Student: The target is a glyoxalase/bleomycin resistance/extradiol dioxygenase family protein from Thalassospira marina.

Target sequence: MAHIEHVALWTRDLSASAEFWQHYFGAQLSPVYSSQNRPGYQSIFVSLEKDTRIELMTGPWVHQIQEFEFEGWSHIAISLGSELAVNDKAVELARAGFDVKGPRHTGDGYYEAVFIAPGNILVEILV

Starting nanobody, numbered sequentially along its chain: QVQLVESGGGLVQAEGSLRLSCLVSGDTSNINSIGWYRQAPGKQREFVARIVRGYLKNYADSVRGRFTISKDNSKKTLYLQMGSLQPEDTAVYYCRLGSGNAYWGQGTQVTVSS

Here is the predicted structure of the unmutated complex.
């Protein structure tokens, strides 16, 4: 039975990225893994309430930020369970200096807001 | 055919403010991002702020809360309002357009004195 065990994201600042998820989403963080085969590679797993995890990765080759609307990766969507939770999180992120668009009802049936998290990760928060 | 001209750089004291402008000319119909990068002496060029998907603002961690990016489509101008400036913000600031085939301006110098 297939399921998504994790998704992985490059970041130039592993600790800052991990602290963001811990602070704003209550994530549990794994110990730092440091690779012997790729000097300078490190990773941390971010666990929210459900099975699927986020793997944050860094290495000295990570220089460029990702562009948007290319073939491939676009975003992750985080369910917060209610419109009230989405509203409250959007206000909290906006007060922290993130540009948050929405919340709004979408044409495809979601209630969502959108922002860009540390590491240049496009994130939807939704019901 | 796309050209970018930055202006508004200069010398400012720490804790001061400065507003950069980038005048955009040419056909931008295929452009999905517009933003600012900077390069300090001896460092690689680094991301500062951008507008993506036509509306969503994105900031480097080091400037979030201090800098504000905006654009005026009628004037074809991108702005960077820089507040609470520190000596570490000293750099040449470049306007950048695009995602793959990027267009760059020539840069404008910002110097923050302590």
């Amino acid at each position: 039975m297939a399921h998504i065990e994790h998704v992985a994201l490059w970041t130039r600042d592993l600790s800052a990225s991990a602290e963001f998820w811990q602070h704003y989403f209550g994530a549990q963080l794994s110990p730092v893994y440091s690779s012997q085969n790729r000097p300078g590679y490190q990773s941390i797993f971010v666990s929210l309430e459900k099975d699927t995890r986020i793997e944050l990765m860094t290495g000295p080759w990570v220089h460029q930020i990702q562009e948007f609307e290319f073939e491939g990766w676009s975003h992750i969507a985080i369910s917060l369970g209610s419109e009230l939770a989405v509203n409250d999180k959007a206000v909290e992120l906006a007060r922290a200096g993130f540009d948050v668009k929405g919340p709004r009802h979408t044409g495809d049936g979601y209630y969502e807001a959108v922002f860009i998290a540390p590491g240049n990760i496009l994130v939807e928060i939704l019901v | 055919q796309v050209q970018l001209v930055e202006s508004g750089g200069g010398l400012v004291q720490a804790e001061g403010s400065l507003r950069l402008s980038c005048l955009v000319s040419g056909d931008t119909s295929n452009i999905n991002s517009i933003g600012w990068y900077r390069q300090a002496p001896g460092k690689q060029r680094e991301f500062v702020a951008r507008i993506v998907r036509g509306y969503l603002k994105n900031y480097a961690d080091s400037v979030r809360g201090r800098f504000t990016i905006s654009k005026d489509n009628s004037k074809k101008t991108l702005y960077l309002q820089m507040g609470s400036l520190q000596p570490e913000d000293t750099a040449v600031y470049y306007c950048r357009l695009g995602s793959g085939n990027a267009y760059w301006g020539q840069g404008t110098q910002v110097t923050v004195s302590s």

Tutor: Every structure and outcome here is computed, and none is measured.

Student: In the binder's CDR3, R96 forms a salt bridge with target E67, and S99 rests against target E67 and F70. Would R96->N/S99->N be an upgrade for binding?

Tutor: No, a large predicted downgrade, so the starting design remains our template. The mutant has no reliable pose. Losing the positive charge beside E67 may be responsible, though neither mutation is tested alone.

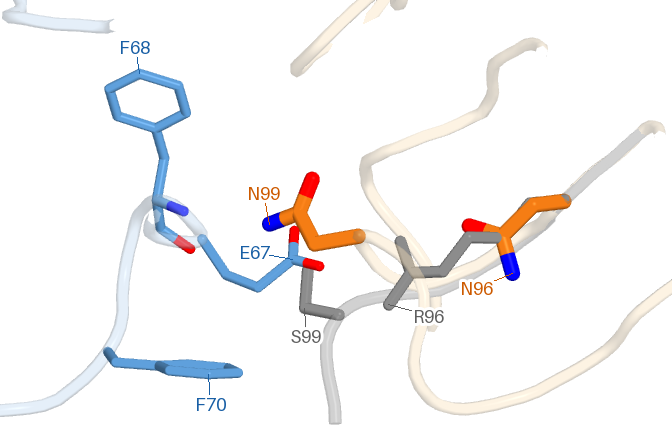
R96->N/S99->N overlaid on the template's pose near target E67, F68 and F70, with old side chains gray, new ones orange and target residues blue. Dashes in these pictures mark polar contacts in a single prediction; the text counts only contacts that most of the models share.

Student: Binder V52 in CDR2 touches target F68, while A102 in CDR3 has no stable contact. If I introduce V52->W/A102->V, does binding go down?

Tutor: Yes, predicted binding drops sharply, with no clear placement. Tryptophan may be too bulky beside F68, but A102->V could contribute.

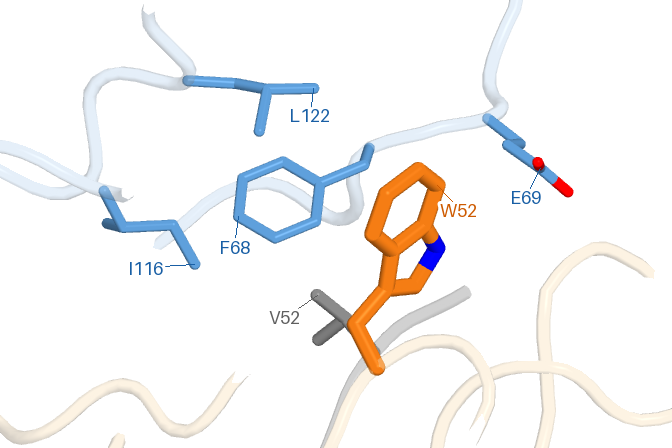
V52->W near target F68, E69, I116 and L122.

Student: Binder Y59 in CDR2 grazes target G97, and G98 in CDR3 grazes target E67. How would you describe the impact of Y59->P/G98->R?

Tutor: Positive, by prediction, and this becomes the template. R98 lies against target E67 and F70, forming a salt bridge with E67 and a hydrogen bond to F68's backbone. P59 makes no lasting contact. Binder N32 shifts its hydrogen bond from F68's backbone to target E69, while binder R50 and R53 lose their packing against target I65 and E69, respectively. Arginine plausibly suits this acidic loop, though proline may help too.

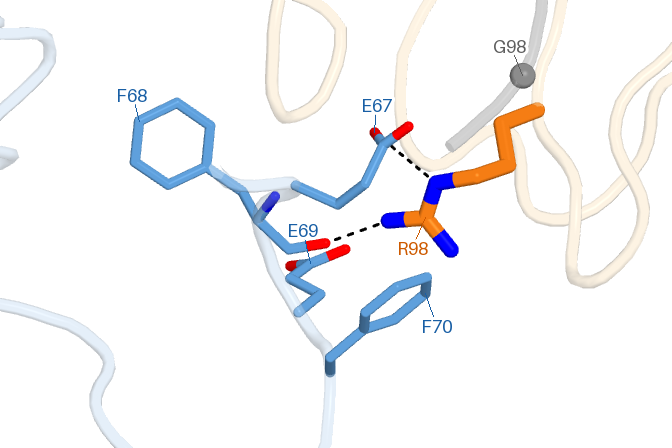
G98->R beside target E67, F68, E69 and F70.

Student: In CDR2, L56 touches target K101 and V114, while N58 touches target I116 and hydrogen-bonds to N120. Should L56->T/N58->E bind worse than the template?

Tutor: Yes, it is predicted to be far worse, with no dependable pose. Threonine offers less hydrophobic surface, and glutamate puts charge beside nonpolar I116; either could hurt.

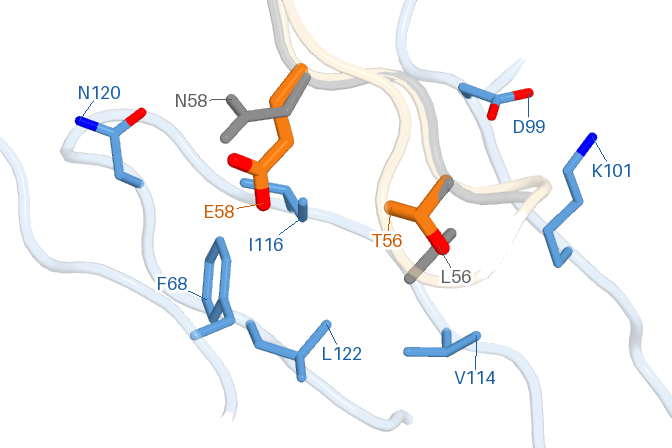
L56->T/N58->E overlaid on the template's pose near target K101, V114, I116 and N120.

Student: Binder Y55, also in CDR2, leans on target K101. Suppose someone swaps in Y55->N. Is that an upgrade?

Tutor: No, a steep computed downgrade that leaves the placement uncertain. The ring probably gives lysine's long side chain a broad surface that asparagine cannot supply.

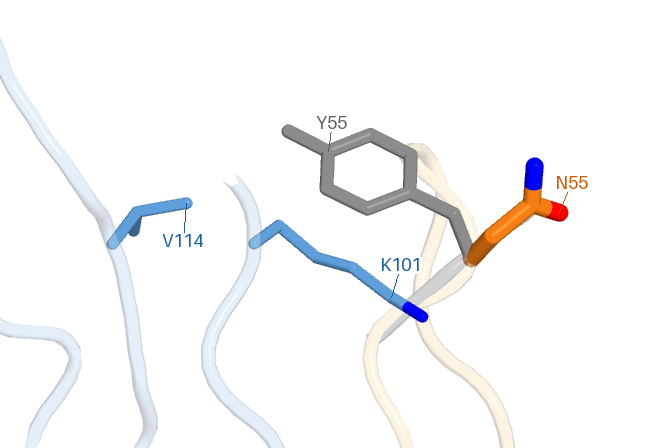
Y55->N overlaid on the template's pose near target K101 and V114.

Student: So if I introduce V52->I/Y55->E, changing the contacts with target F68 and K101, does binding go down?

Tutor: Yes, modelled binding falls a long way, and no convincing pose emerges. Glutamate could in principle pair with lysine, but may not make up for the lost ring. Isoleucine's own effect is unknown.

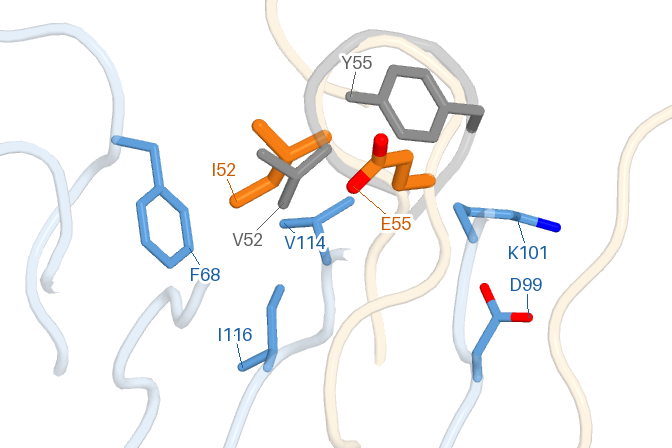
V52->I/Y55->E overlaid on the template's pose near target F68, D99 and K101.

Student: Binder Y55 meets target K101, and binder R98 engages target E67, F68 and F70. What is the impact of Y55->I/R98->Y?

Tutor: Strongly negative, the predictions say. New contacts cannot be assigned, but giving up both the ring at 55 and the charge at 98 is a plausible cause.

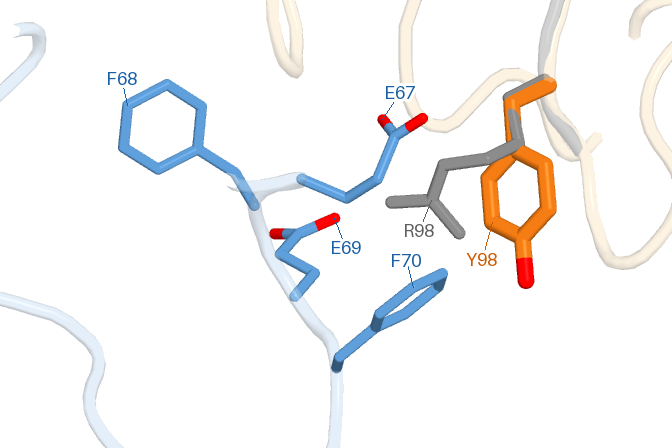
R98->Y overlaid on the template's pose near target E67, F68, E69 and F70.

Student: Y55->I/R98->G alters those same contacts. In deciding what to keep, should we expect worse binding than the template's?

Tutor: Yes, expect much worse, with no settled pose. Restoring glycine removes a salt bridge to target E67, probably compounding the loss of tyrosine.

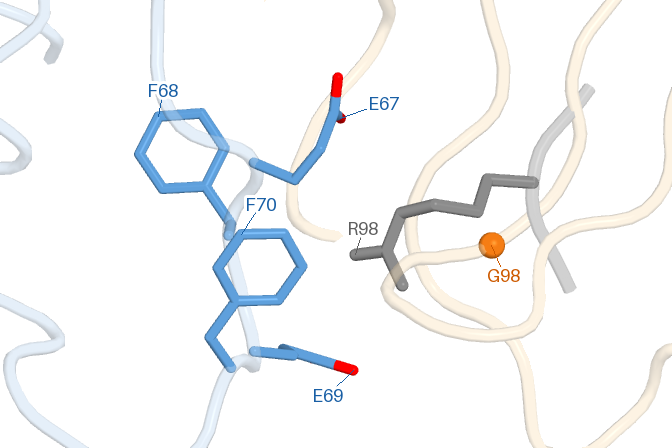
R98->G near target E67, F68, E69 and F70.

Student: Suppose someone swaps in L56->P, where leucine touches target K101 and V114. Would that be an upgrade?

Tutor: No, a major predicted downgrade, without a trustworthy pose. Proline has less reach and restricts the backbone, so it may both lose packing and distort CDR2.

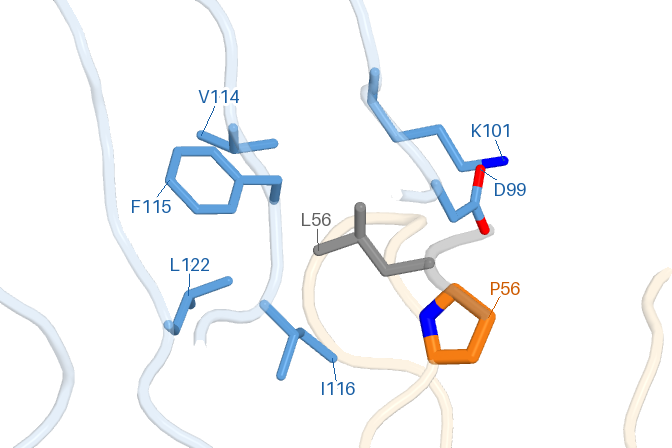
L56->P near target K101, V114, F115 and I116.

Student: Binder N58 contacts target I116 and N120. If I introduce N58->R, does binding go down?

Tutor: Yes, computed binding drops steeply, and the pose is unresolved. A long, charged side chain may not fit where the small amide makes its hydrogen bond.

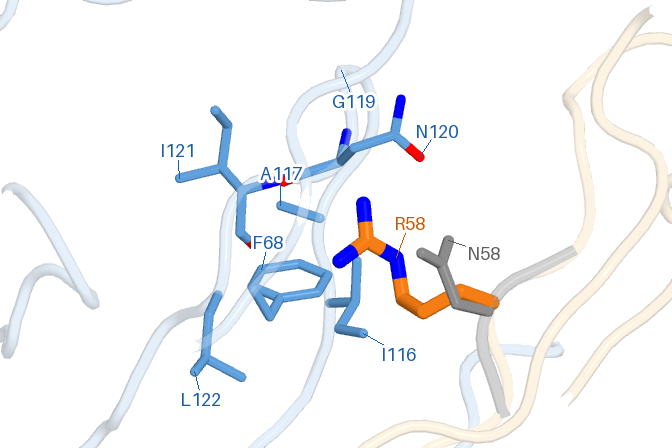
N58->R overlaid on the template's pose near target I116, G119 and N120.

Student: How would you describe the impact of R98->I alone, at the arginine that pairs with target E67?

Tutor: Very negative in the predictions, with no reliable placement. Isoleucine's side chain can form neither the salt bridge nor the hydrogen bond to target F68, suggesting that hydrophobic bulk is no substitute.

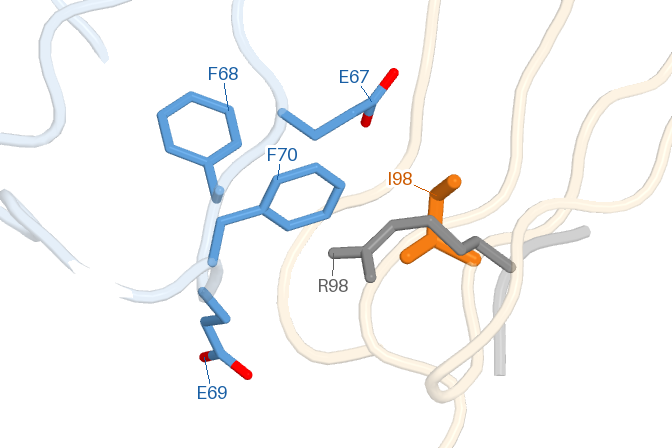
R98->I near target E67, F68, E69 and F70.

Student: N32 in CDR1 hydrogen-bonds to target E69, and binder L56 sits against target K101 and V114. Should N32->R/L56->Y bind worse than the template?

Tutor: Yes, far worse by prediction, and its contacts are uncertain. Both replacements are larger, so crowding at either site might outweigh any attraction between arginine and E69.

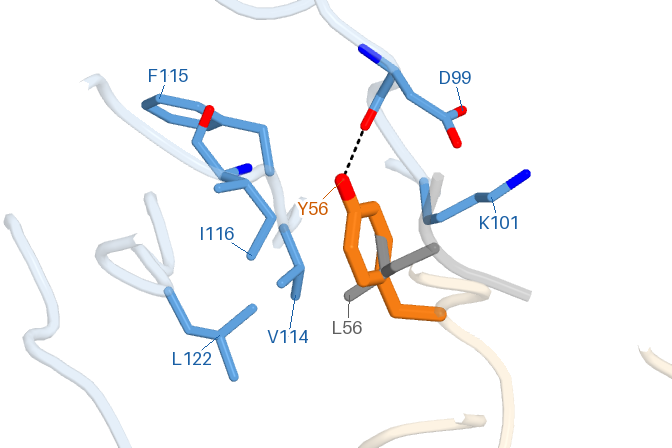
L56->Y near target D99, K101, V114 and I116.

Student: Binder V52 touches target F68, while G54 in CDR2 has no consistent partner. Would V52->L/G54->D be an upgrade?

Tutor: Yes, a predicted upgrade, and it becomes the template. L52 still meets F68, and D54 has no stable contact. Binder R50 gains a hydrogen bond to target N120, while binder R53 and L56 gain packing against target E69 and D99, respectively. CDR2 may settle more snugly, but the contacts do not reveal which mutation helps.

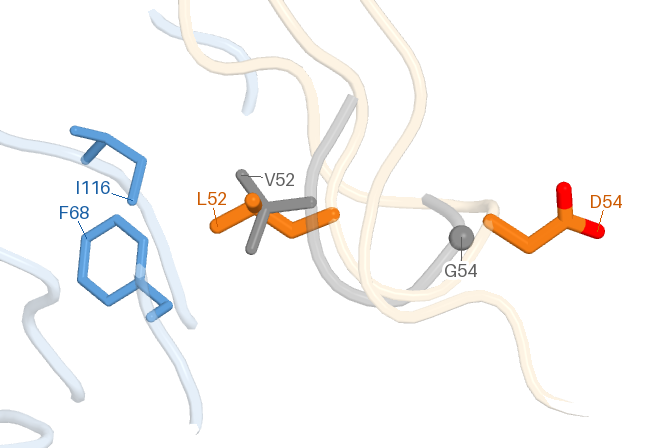
V52->L/G54->D with target F68 and I116.

Student: Binder N32 bonds to target E69, and binder N58 rests on target I116. If I introduce N32->D/N58->L, does binding go down?

Tutor: Yes, it is expected to fall heavily, and no clear pose appears. Aspartate may repel E69, while leucine gives up a polar group near target N120.

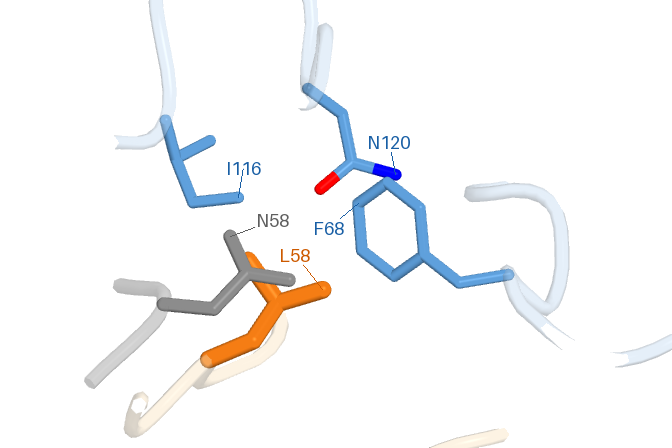
N58->L near target F68, I116 and N120.

Student: S33 in CDR1 makes no persistent contact. How would you describe the impact of S33->T?

Tutor: Positive, as modelled, so it joins the template. T33 packs against target F68, and binder L52 reaches target L122, although binder R50 loses its salt bridge to E67 and hydrogen bond to N120. The added methyl group probably fills space beside F68's ring.

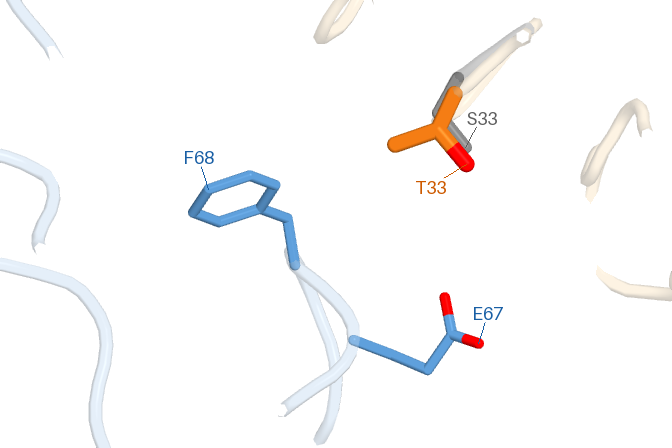
S33->T beside target E67 and F68.

Student: Which design is best overall?

Tutor: The one carrying S33->T/V52->L/G54->D/Y59->P/G98->R. It has a confidently modelled interface and is predicted to bind far better than the start.

Its sequence: QVQLVESGGGLVQAEGSLRLSCLVSGDTSNINTIGWYRQAPGKQREFVARILRDYLKNPADSVRGRFTISKDNSKKTLYLQMGSLQPEDTAVYYCRLRSGNAYWGQGTQVTVSS

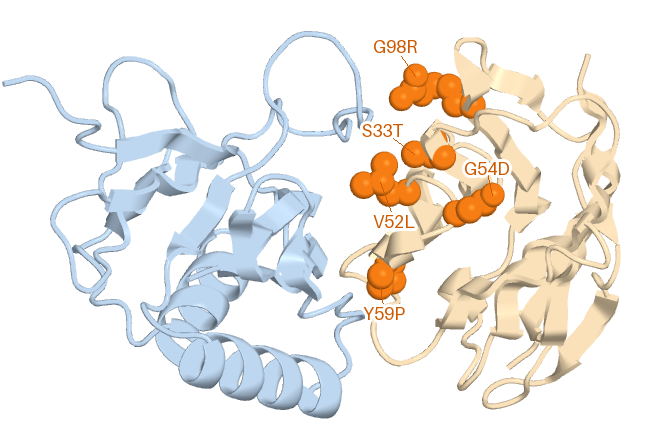
The whole final complex, with the target pale blue, the binder pale orange and side chains differing from the start as orange spheres.

Student: What does this target want from a binder?

Tutor: The predictions favor positive and polar groups facing its acidic loop: binder R96 and R98 at target E67, and binder R53 and N32 at target E69. Around target F68, they favor modest nonpolar surfaces, supplied by binder T33 and L52.

Along CDR2, they favor aromatic Y55 against target K101, hydrophobic L56 against target V114 through I116, and the small amide of N58 by target I116 and N120.

They argue most directly against asparagine at binder position 55, proline at 56, arginine at 58 and isoleucine at 98. With less certainty, since those mutations come in pairs, they also discourage large rings at 52 or 56, charge at 32, and removing the arginine at 96.